The target is the UPF0235 protein DIC34_03085, from an unclassified Treponema.

Target sequence: MISMNQAGDRVLLEVKVVPSASRTEIVGEKDGKLRVRVAAAPEDGKANLELRTFFAKLLGCSKSAAELVRGEKSRIKTLAFPASAAERLQALIGISDTVPPLIHRIEKA

Starting nanobody binder, numbered sequentially along its chain: QVQLVESGGGLVQAGGSLRLSCAASGFTIYDYAVWWYRQAPGKEREWVAAISAEYGISWYADSVKGRFTISRDNAKNTVYLQMNSLKPEDTAVYYCNVRGEPSGEPPQDYWGQGTQVTVSA

In silico complex, binder last:
Amino acid sequence: MISMNQAGDRVLLEVKVVPSASRTEIVGEKDGKLRVRVAAAPEDGKANLELRTFFAKLLGCSKSAAELVRGEKSRIKTLAFPASAAERLQALIGISDTVPPLIHRIEKA
Amino acid sequence: QVQLVESGGGLVQAGGSLRLSCAASGFTIYDYAVWWYRQAPGKEREWVAAISAEYGISWYADSVKGRFTISRDNAKNTVYLQMNSLKPEDTAVYYCNVRGEPSGEPPQDYWGQGTQVTVSA
Repeated sequence: MISMNQAGDRVLLEVKVVPSASRTEIVGEKDGKLRVRVAAAPEDGKANLELRTFFAKLLGCSKSAAELVRGEKSRIKTLAFPASAAERLQALIGISDTVPPLIHRIEKA
Repeated sequence: QVQLVESGGGLVQAGGSLRLSCAASGFTIYDYAVWWYRQAPGKEREWVAAISAEYGISWYADSVKGRFTISRDNAKNTVYLQMNSLKPEDTAVYYCNVRGEPSGEPPQDYWGQGTQVTVSA
């Protein structure tokens, strides 16, 4: 089950990056994380930019508001989005009609 | 002037099909995700389907999965929602939405006027 956390005015999403030869797409869930195929190595800044761009366009927020808050060089990454994206994230990850069970304030570096 | 116009709604018997269109003007629909919602009288608006920018990856609510198909025609700057095996429960006003920055302004929602779909038993 993928969980989504609201932290202050932002919503956190954990993703697991799966290397791909072709295109970015959501491919499922494992261990509470959304699996996302990306045509770049997880350690690569190109993968981070691609993830932020993909979700920003999908959710309709600015790319700067789609922030990578953890996992810059890791396959496991945490993205933060404006609270306005929460409803659409819930729709995409199958948590319709369910309020996120945990809300934390995002701590920034 | 960013605009979305839905069309293709109407009255259809249960089991029938309709194809809705969401025609975009003032921006290139390829660059944005398009989300379809519906709202029946006295109910909250509910998400139905979405198609991603560029790659065209689609997602569906469980209630319509297998019956509805979303697609995009970039040459016509239009997104379609093909609705098959319609049920009376599908009766609603259907809206398409783009959320984003087509003019460089802060992100905002752009909605069409809606198109009525009525499915009779």

Every structure and binding outcome described here is a computational prediction, not a measurement.

Problem: In round 1, do R99→M and S103→N improve the starting binder's predicted binding?

Solution: No, it falls sharply, and the starting design remains the incumbent. In CDR3, R99 lies against target G60 and R88, despite sharing R88's charge, and hydrogen-bonds to the backbone of target S84. Binder S103 has no steady contact. The variant finds no reliable pose, plausibly because methionine cannot donate that hydrogen bond, though the edits are not tested separately.

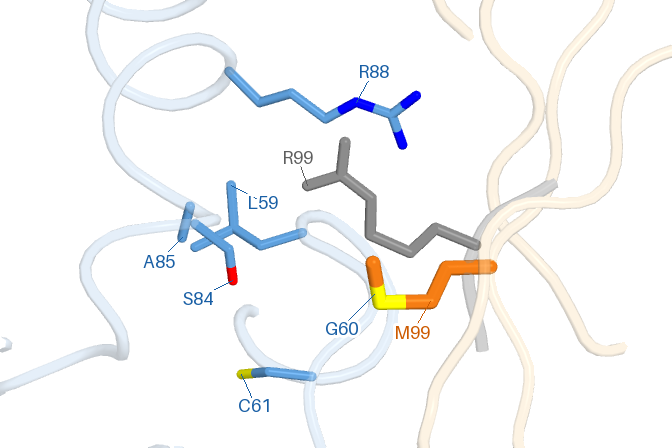
Binder R99→M, overlaid on the earlier pose near target G60, S84 and R88, with the old side chain gray, the new one orange and target residues blue. The close-ups each come from a single predicted structure, whose polar contacts are dashed; the text follows the consensus of the predictions, so the two can differ.

Problem: How do I57→L, P102→I and E105→R change modelled binding in round 2?

Solution: They boost it, and all three enter the incumbent. In CDR2, I57 touches target E25, while leucine also reaches the helix residue F54. Branching farther from the backbone may help it meet that aromatic ring. Neither CDR3 position makes steady contact before or after. Meanwhile, binder Y55 loses its packing on target T24 and F54, and binder P107 loses target C61, so contacts explain the gain only partly.

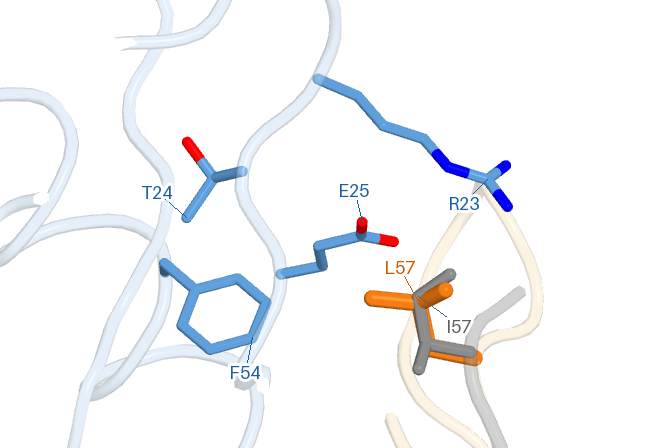
Binder I57→L beside target E25 and F54.

Problem: A colleague wonders whether round 3, G56→D with P107→M, lowers predicted binding relative to the incumbent. Does it?

Solution: No, the variant is predicted to bind more strongly and becomes the incumbent. In CDR3, P107 only grazes target G60, whereas methionine settles against both G60 and C61. A flexible nonpolar side chain may cover this target loop better. CDR2 position 56 makes no steady contact either way, but neighbouring Y55 regains a hydrogen bond to target E50. Either edit could contribute.

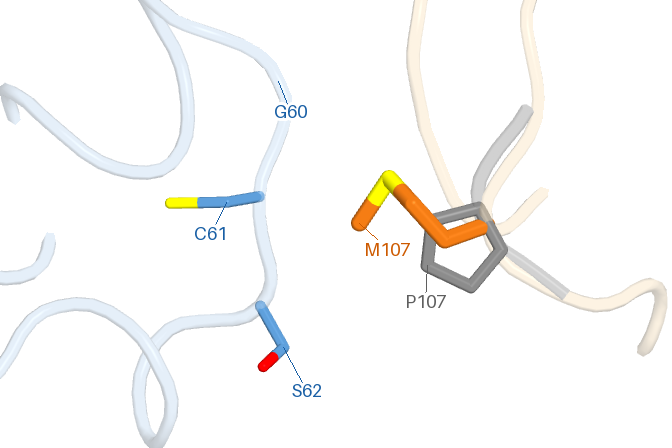
Binder P107→M beside target G60, C61 and S62.

Problem: What do E54→D and D109→A do to predicted affinity in round 4?

Solution: They lower it greatly, so the incumbent stays. Binder E54 in CDR2 forms a salt bridge with target K57, and binder D109 in CDR3 forms another with target R88. Aspartate keeps the first charge but shortens its reach, while alanine removes the second. Disturbing both pairings may be why no dependable pose emerges.

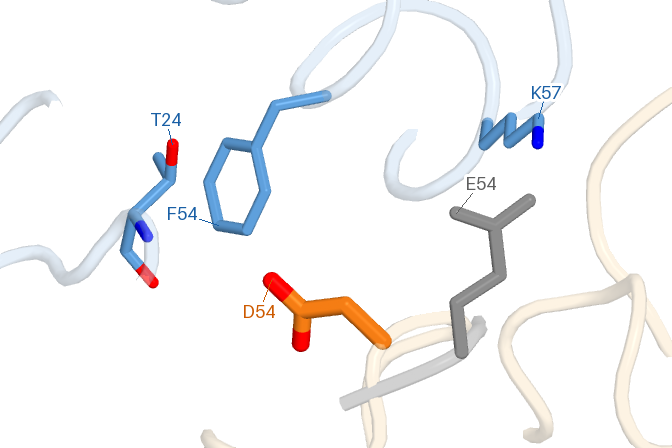
Binder E54→D, overlaid on the earlier pose near target F54 and K57.

Problem: Would the round 5 variant, with V34→M, A53→V and L57→I, be expected to bind better or worse than the incumbent?

Solution: Far worse, and it is set aside. Binder V34 in CDR1 has no steady contact, A53 in CDR2 rests against target K57, and L57 touches target E25 and F54. The variant has no convincing placement. Valine might fit poorly where alanine sits, but isoleucine at 57 allowed a pose in the starting design, so that reversal seems an incomplete explanation.

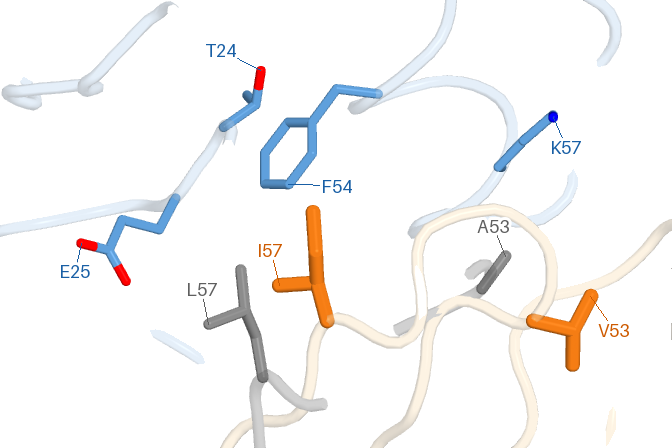
Binder L57→I and A53→V near target E25, F54 and K57.

Problem: In round 6, is predicted complex formation favoured or disfavoured by A53→W and L57→H?

Solution: Disfavoured, so the incumbent holds. Where binder A53 touches only target K57, tryptophan also reaches F54 and L58. Binder H57 adds a hydrogen bond to target E25 but gives up leucine's contact with F54. Nearby, binder E54 loses its salt bridge to target K57, and binder Y55 loses target R23 and E50. The new CDR2 contacts seem to come at the expense of more useful ones.

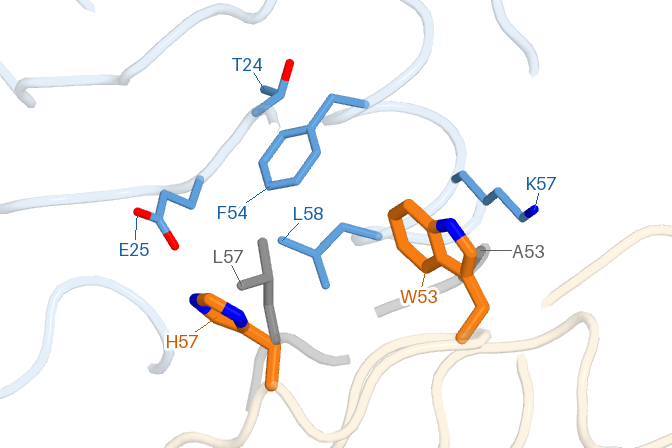
Binder L57→H and A53→W beside target E25, F54, K57 and L58.

Problem: Do D31→W, A33→M and Y55→F make for better modelled binding in round 7?

Solution: No, it is much worse, and none is kept. In CDR1, D31 merely brushes target K57 and A33 nestles against target L58. Binder Y55 lies on target R23 and F54 and hydrogen-bonds to E50. Phenylalanine lacks the hydroxyl for that bond, and the larger CDR1 side chains may crowd the helix. With no reliable pose, these explanations remain inferences.

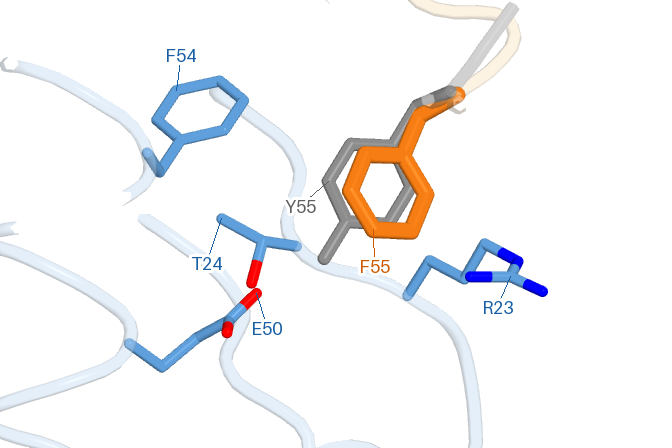
Binder Y55→F, overlaid on the earlier pose near target R23, E50 and F54.

Problem: In round 8, how do A53→D and E101→L alter predicted binding?

Solution: They erode it severely, leaving the incumbent in place. Binder A53 contacts target K57, and E101 in CDR3 only skims target S62. An aspartate beside a lysine sounds attractive, yet no credible pose results. It might be hard to accommodate a charge in alanine's close-fitting spot, next to the binder's acidic E54, although the leucine could also be responsible.

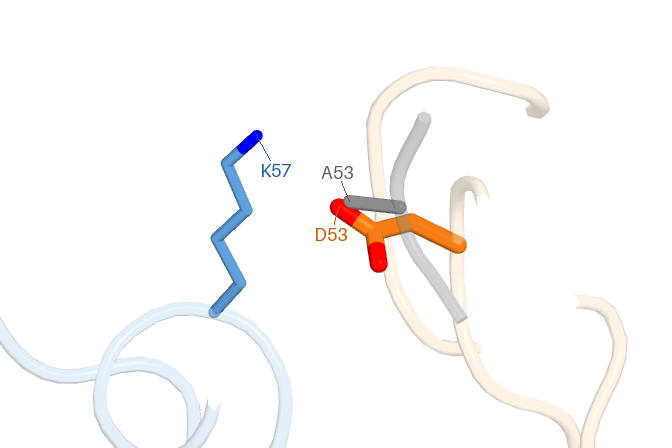
Binder A53→D beside target K57.

Problem: Would a colleague be justified in expecting weaker binding from round 9's D31→A, E54→D and D109→A?

Solution: Yes, predicted binding is far weaker, and the incumbent is unchanged. This repeats round 4's disturbance of the salt bridges to target K57 and R88, and again no trustworthy pose appears. Trimming binder D31, which has only a marginal contact with target K57, offers no rescue. Which bridge matters more remains unresolved.

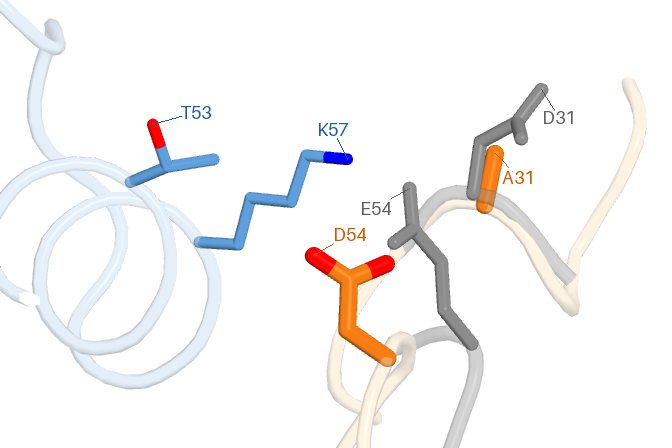
Binder E54→D and D31→A, overlaid on the earlier pose near target T53 and K57.

Problem: What happens to computed affinity in round 10, with D31→R, Y55→R and D109→E?

Solution: It drops steeply, and the edits are discarded. Binder position 31 still only grazes target K57, and E109 preserves the salt bridge to target R88. Binder R55 turns tyrosine's hydrogen bond with target E50 into a salt bridge, but loses the packing on F54 and puts a positive charge against R23. This mixed patch of acid, base and aromatic ring may suit a neutral tyrosine better.

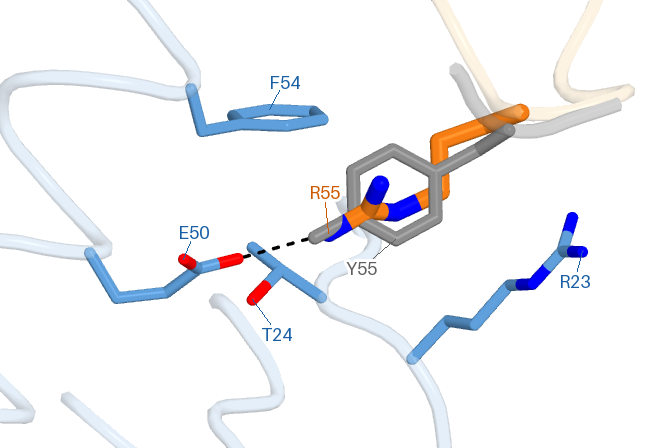
Binder Y55→R among target R23, T24, E50 and F54.

Problem: Is round 11's variant, carrying W35→F, Y55→E and N97→Y, predicted to bind better or worse than the incumbent?

Solution: Much worse, so it goes no further. W35 in CDR1 hydrogen-bonds to the backbone of target L58 and packs against L58, R88 and L92, while N97 in CDR3 hydrogen-bonds to target R88. Phenylalanine lacks tryptophan's ring NH, tyrosine is much bulkier than asparagine, and binder E55 would face the acidic target E50. Any of these could explain the absence of a reliable pose.

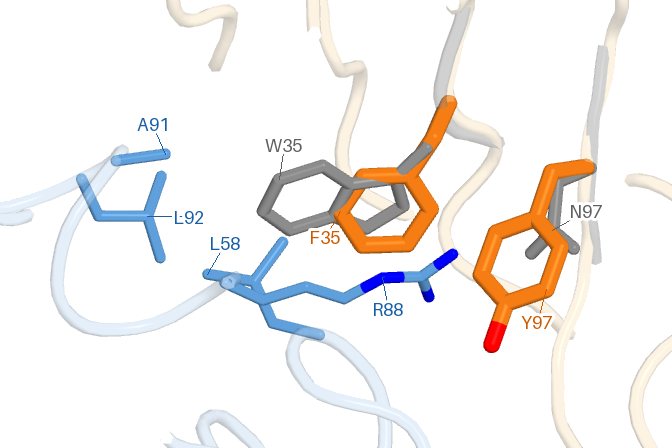
Binder W35→F and N97→Y, overlaid on the earlier pose near target L58, R88 and L92.

Problem: Do Y55→G, N97→R and R99→G favour or disfavour the modelled complex in round 12?

Solution: They strongly disfavour it, and the incumbent stands. The glycines remove the binder side chains that meet target R23, E50 and F54 on one side and G60, S84 and R88 on the other. Binder R97 would also put a positive charge where asparagine hydrogen-bonds to target R88. No convincing pose remains, and the causes cannot be separated.

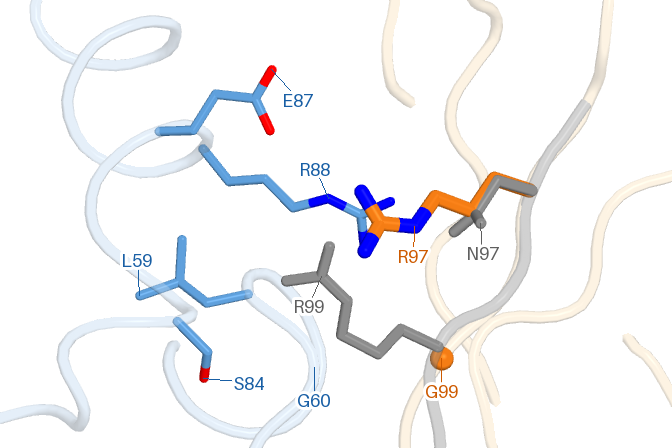
Binder R99→G and N97→R, overlaid on the earlier pose near target G60, S84 and R88.

Problem: In round 13, do S58→T and M107→V strengthen predicted binding?

Solution: Yes, it goes up, and both join the incumbent. Binder M107 covers target G60 and C61, whereas valine shifts along that loop to C61 and S62. A compact branched side chain may fit here while giving up less flexibility on binding. CDR2 position 58 has no steady contact as serine or threonine, but an indirect contribution is possible.

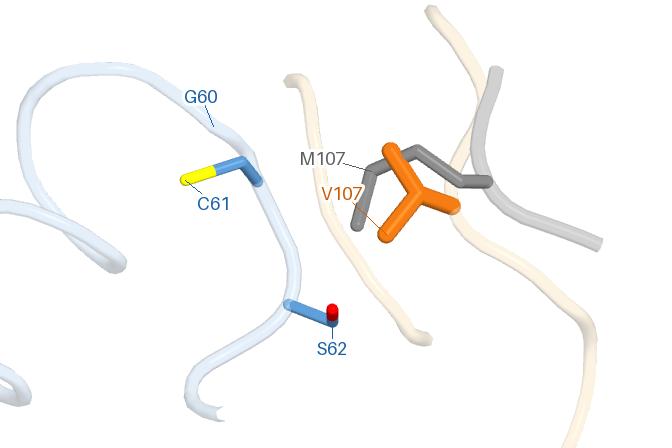
Binder M107→V beside target G60, C61 and S62.

Problem: How is modelled binding affected by E54→R, Y55→F and R99→G in round 14?

Solution: It erodes badly, and the edits are dropped. Binder R54 would confront target K57 with a like charge in place of a salt bridge. F55 cannot offer tyrosine's hydroxyl to target E50, and G99 has no side chain to reach target S84 or R88. Together these losses plausibly explain why the variant cannot be placed reliably.

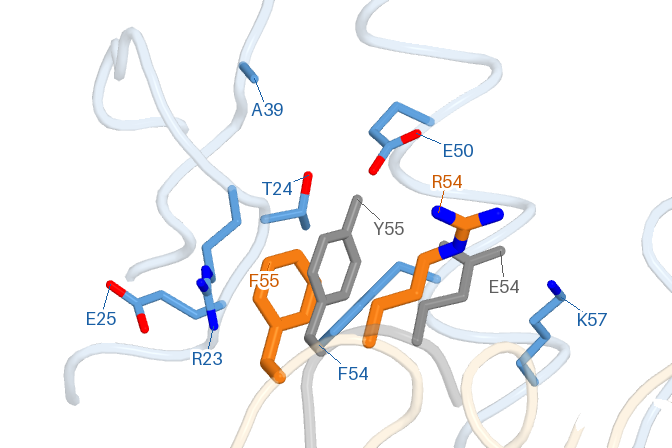
Binder Y55→F and E54→R near target R23, E50, F54 and K57.

Problem: A colleague asks whether V34→M and S103→G, in round 15, weaken predicted binding. Do they?

Solution: Yes, by a wide margin, so the incumbent is retained. Neither binder position touches the target steadily, before or after, yet binder W35 loses its hydrogen bond to the backbone of target L58. Methionine at 34, also present in round 5, may nudge the neighbouring tryptophan. Alternatively, glycine may loosen CDR3.

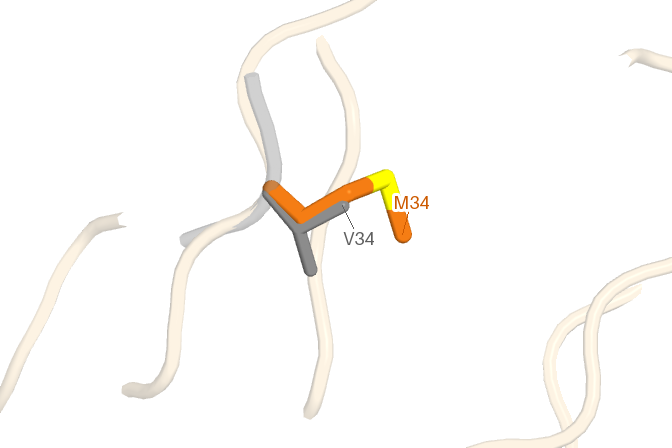
Binder V34→M, with no target residue near enough to be drawn.

Problem: What do W35→V, A53→L and E54→Y do to predicted affinity in round 16?

Solution: They lower it drastically, and none is adopted. Valine can match neither binder W35's hydrogen bond to target L58 nor its broad cover of R88 and L92. Beside target K57, leucine replaces the binder's small A53 and tyrosine removes E54's salt-bridging charge. No dependable pose is found, consistent with disruption at both sites.

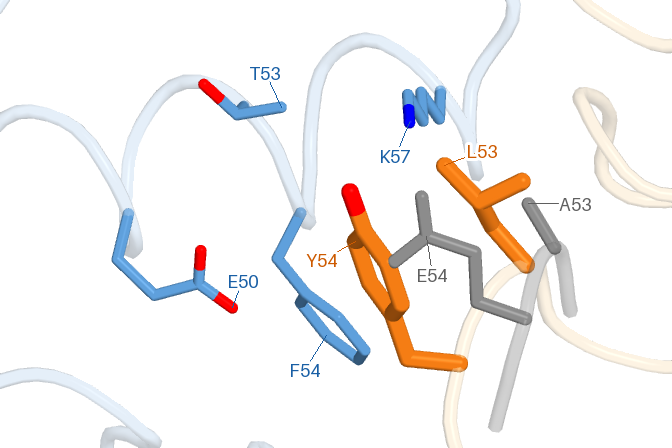
Binder E54→Y and A53→L, overlaid on the earlier pose near target F54 and K57.

The best design overall is the incumbent from round 13, carrying G56→D, I57→L, S58→T, P102→I, E105→R and P107→V. It is predicted to bind far better than the starting design, with moderate confidence in the interface.

Final sequence: QVQLVESGGGLVQAGGSLRLSCAASGFTIYDYAVWWYRQAPGKEREWVAAISAEYDLTWYADSVKGRFTISRDNAKNTVYLQMNSLKPEDTAVYYCNVRGEISGRPVQDYWGQGTQVTVSA

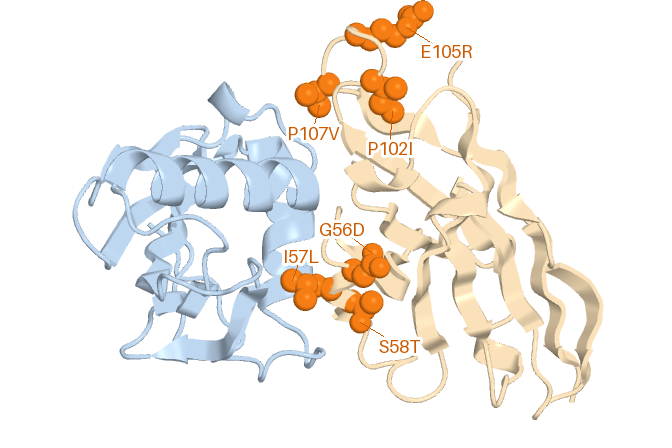
The whole final complex, with the target pale blue, the binder pale orange and side chains that differ from the start as orange spheres.

The predictions favour a binder that covers the target's helical L58, A91 and L92 with aromatic rings, supplied here by W35, W47 and W59, with W35 also hydrogen-bonding to the target backbone. Target R88 takes hydrogen bonds from binder Y37 and N97, while binder R99 lies against it and reaches the backbone of target S84. Binder D109 pairs with that arginine in earlier models, though not steadily in the final one.

In CDR2, they favour a small residue at 53 and glutamate at 54 for target K57, tyrosine at 55 for target R23, E50 and F54, and leucine at 57 for target E25 and F54. In CDR3, a compact nonpolar residue at 107 suits target C61 and S62.

They disfavour bulk at binder positions 33 and 53, like charges facing target R23, E50, K57 or R88, and replacement of binder W35, Y55 or R99. Even edits without direct contacts, such as V34→M with S103→G, can be costly. Since every round combines edits, these preferences for individual positions remain inferences.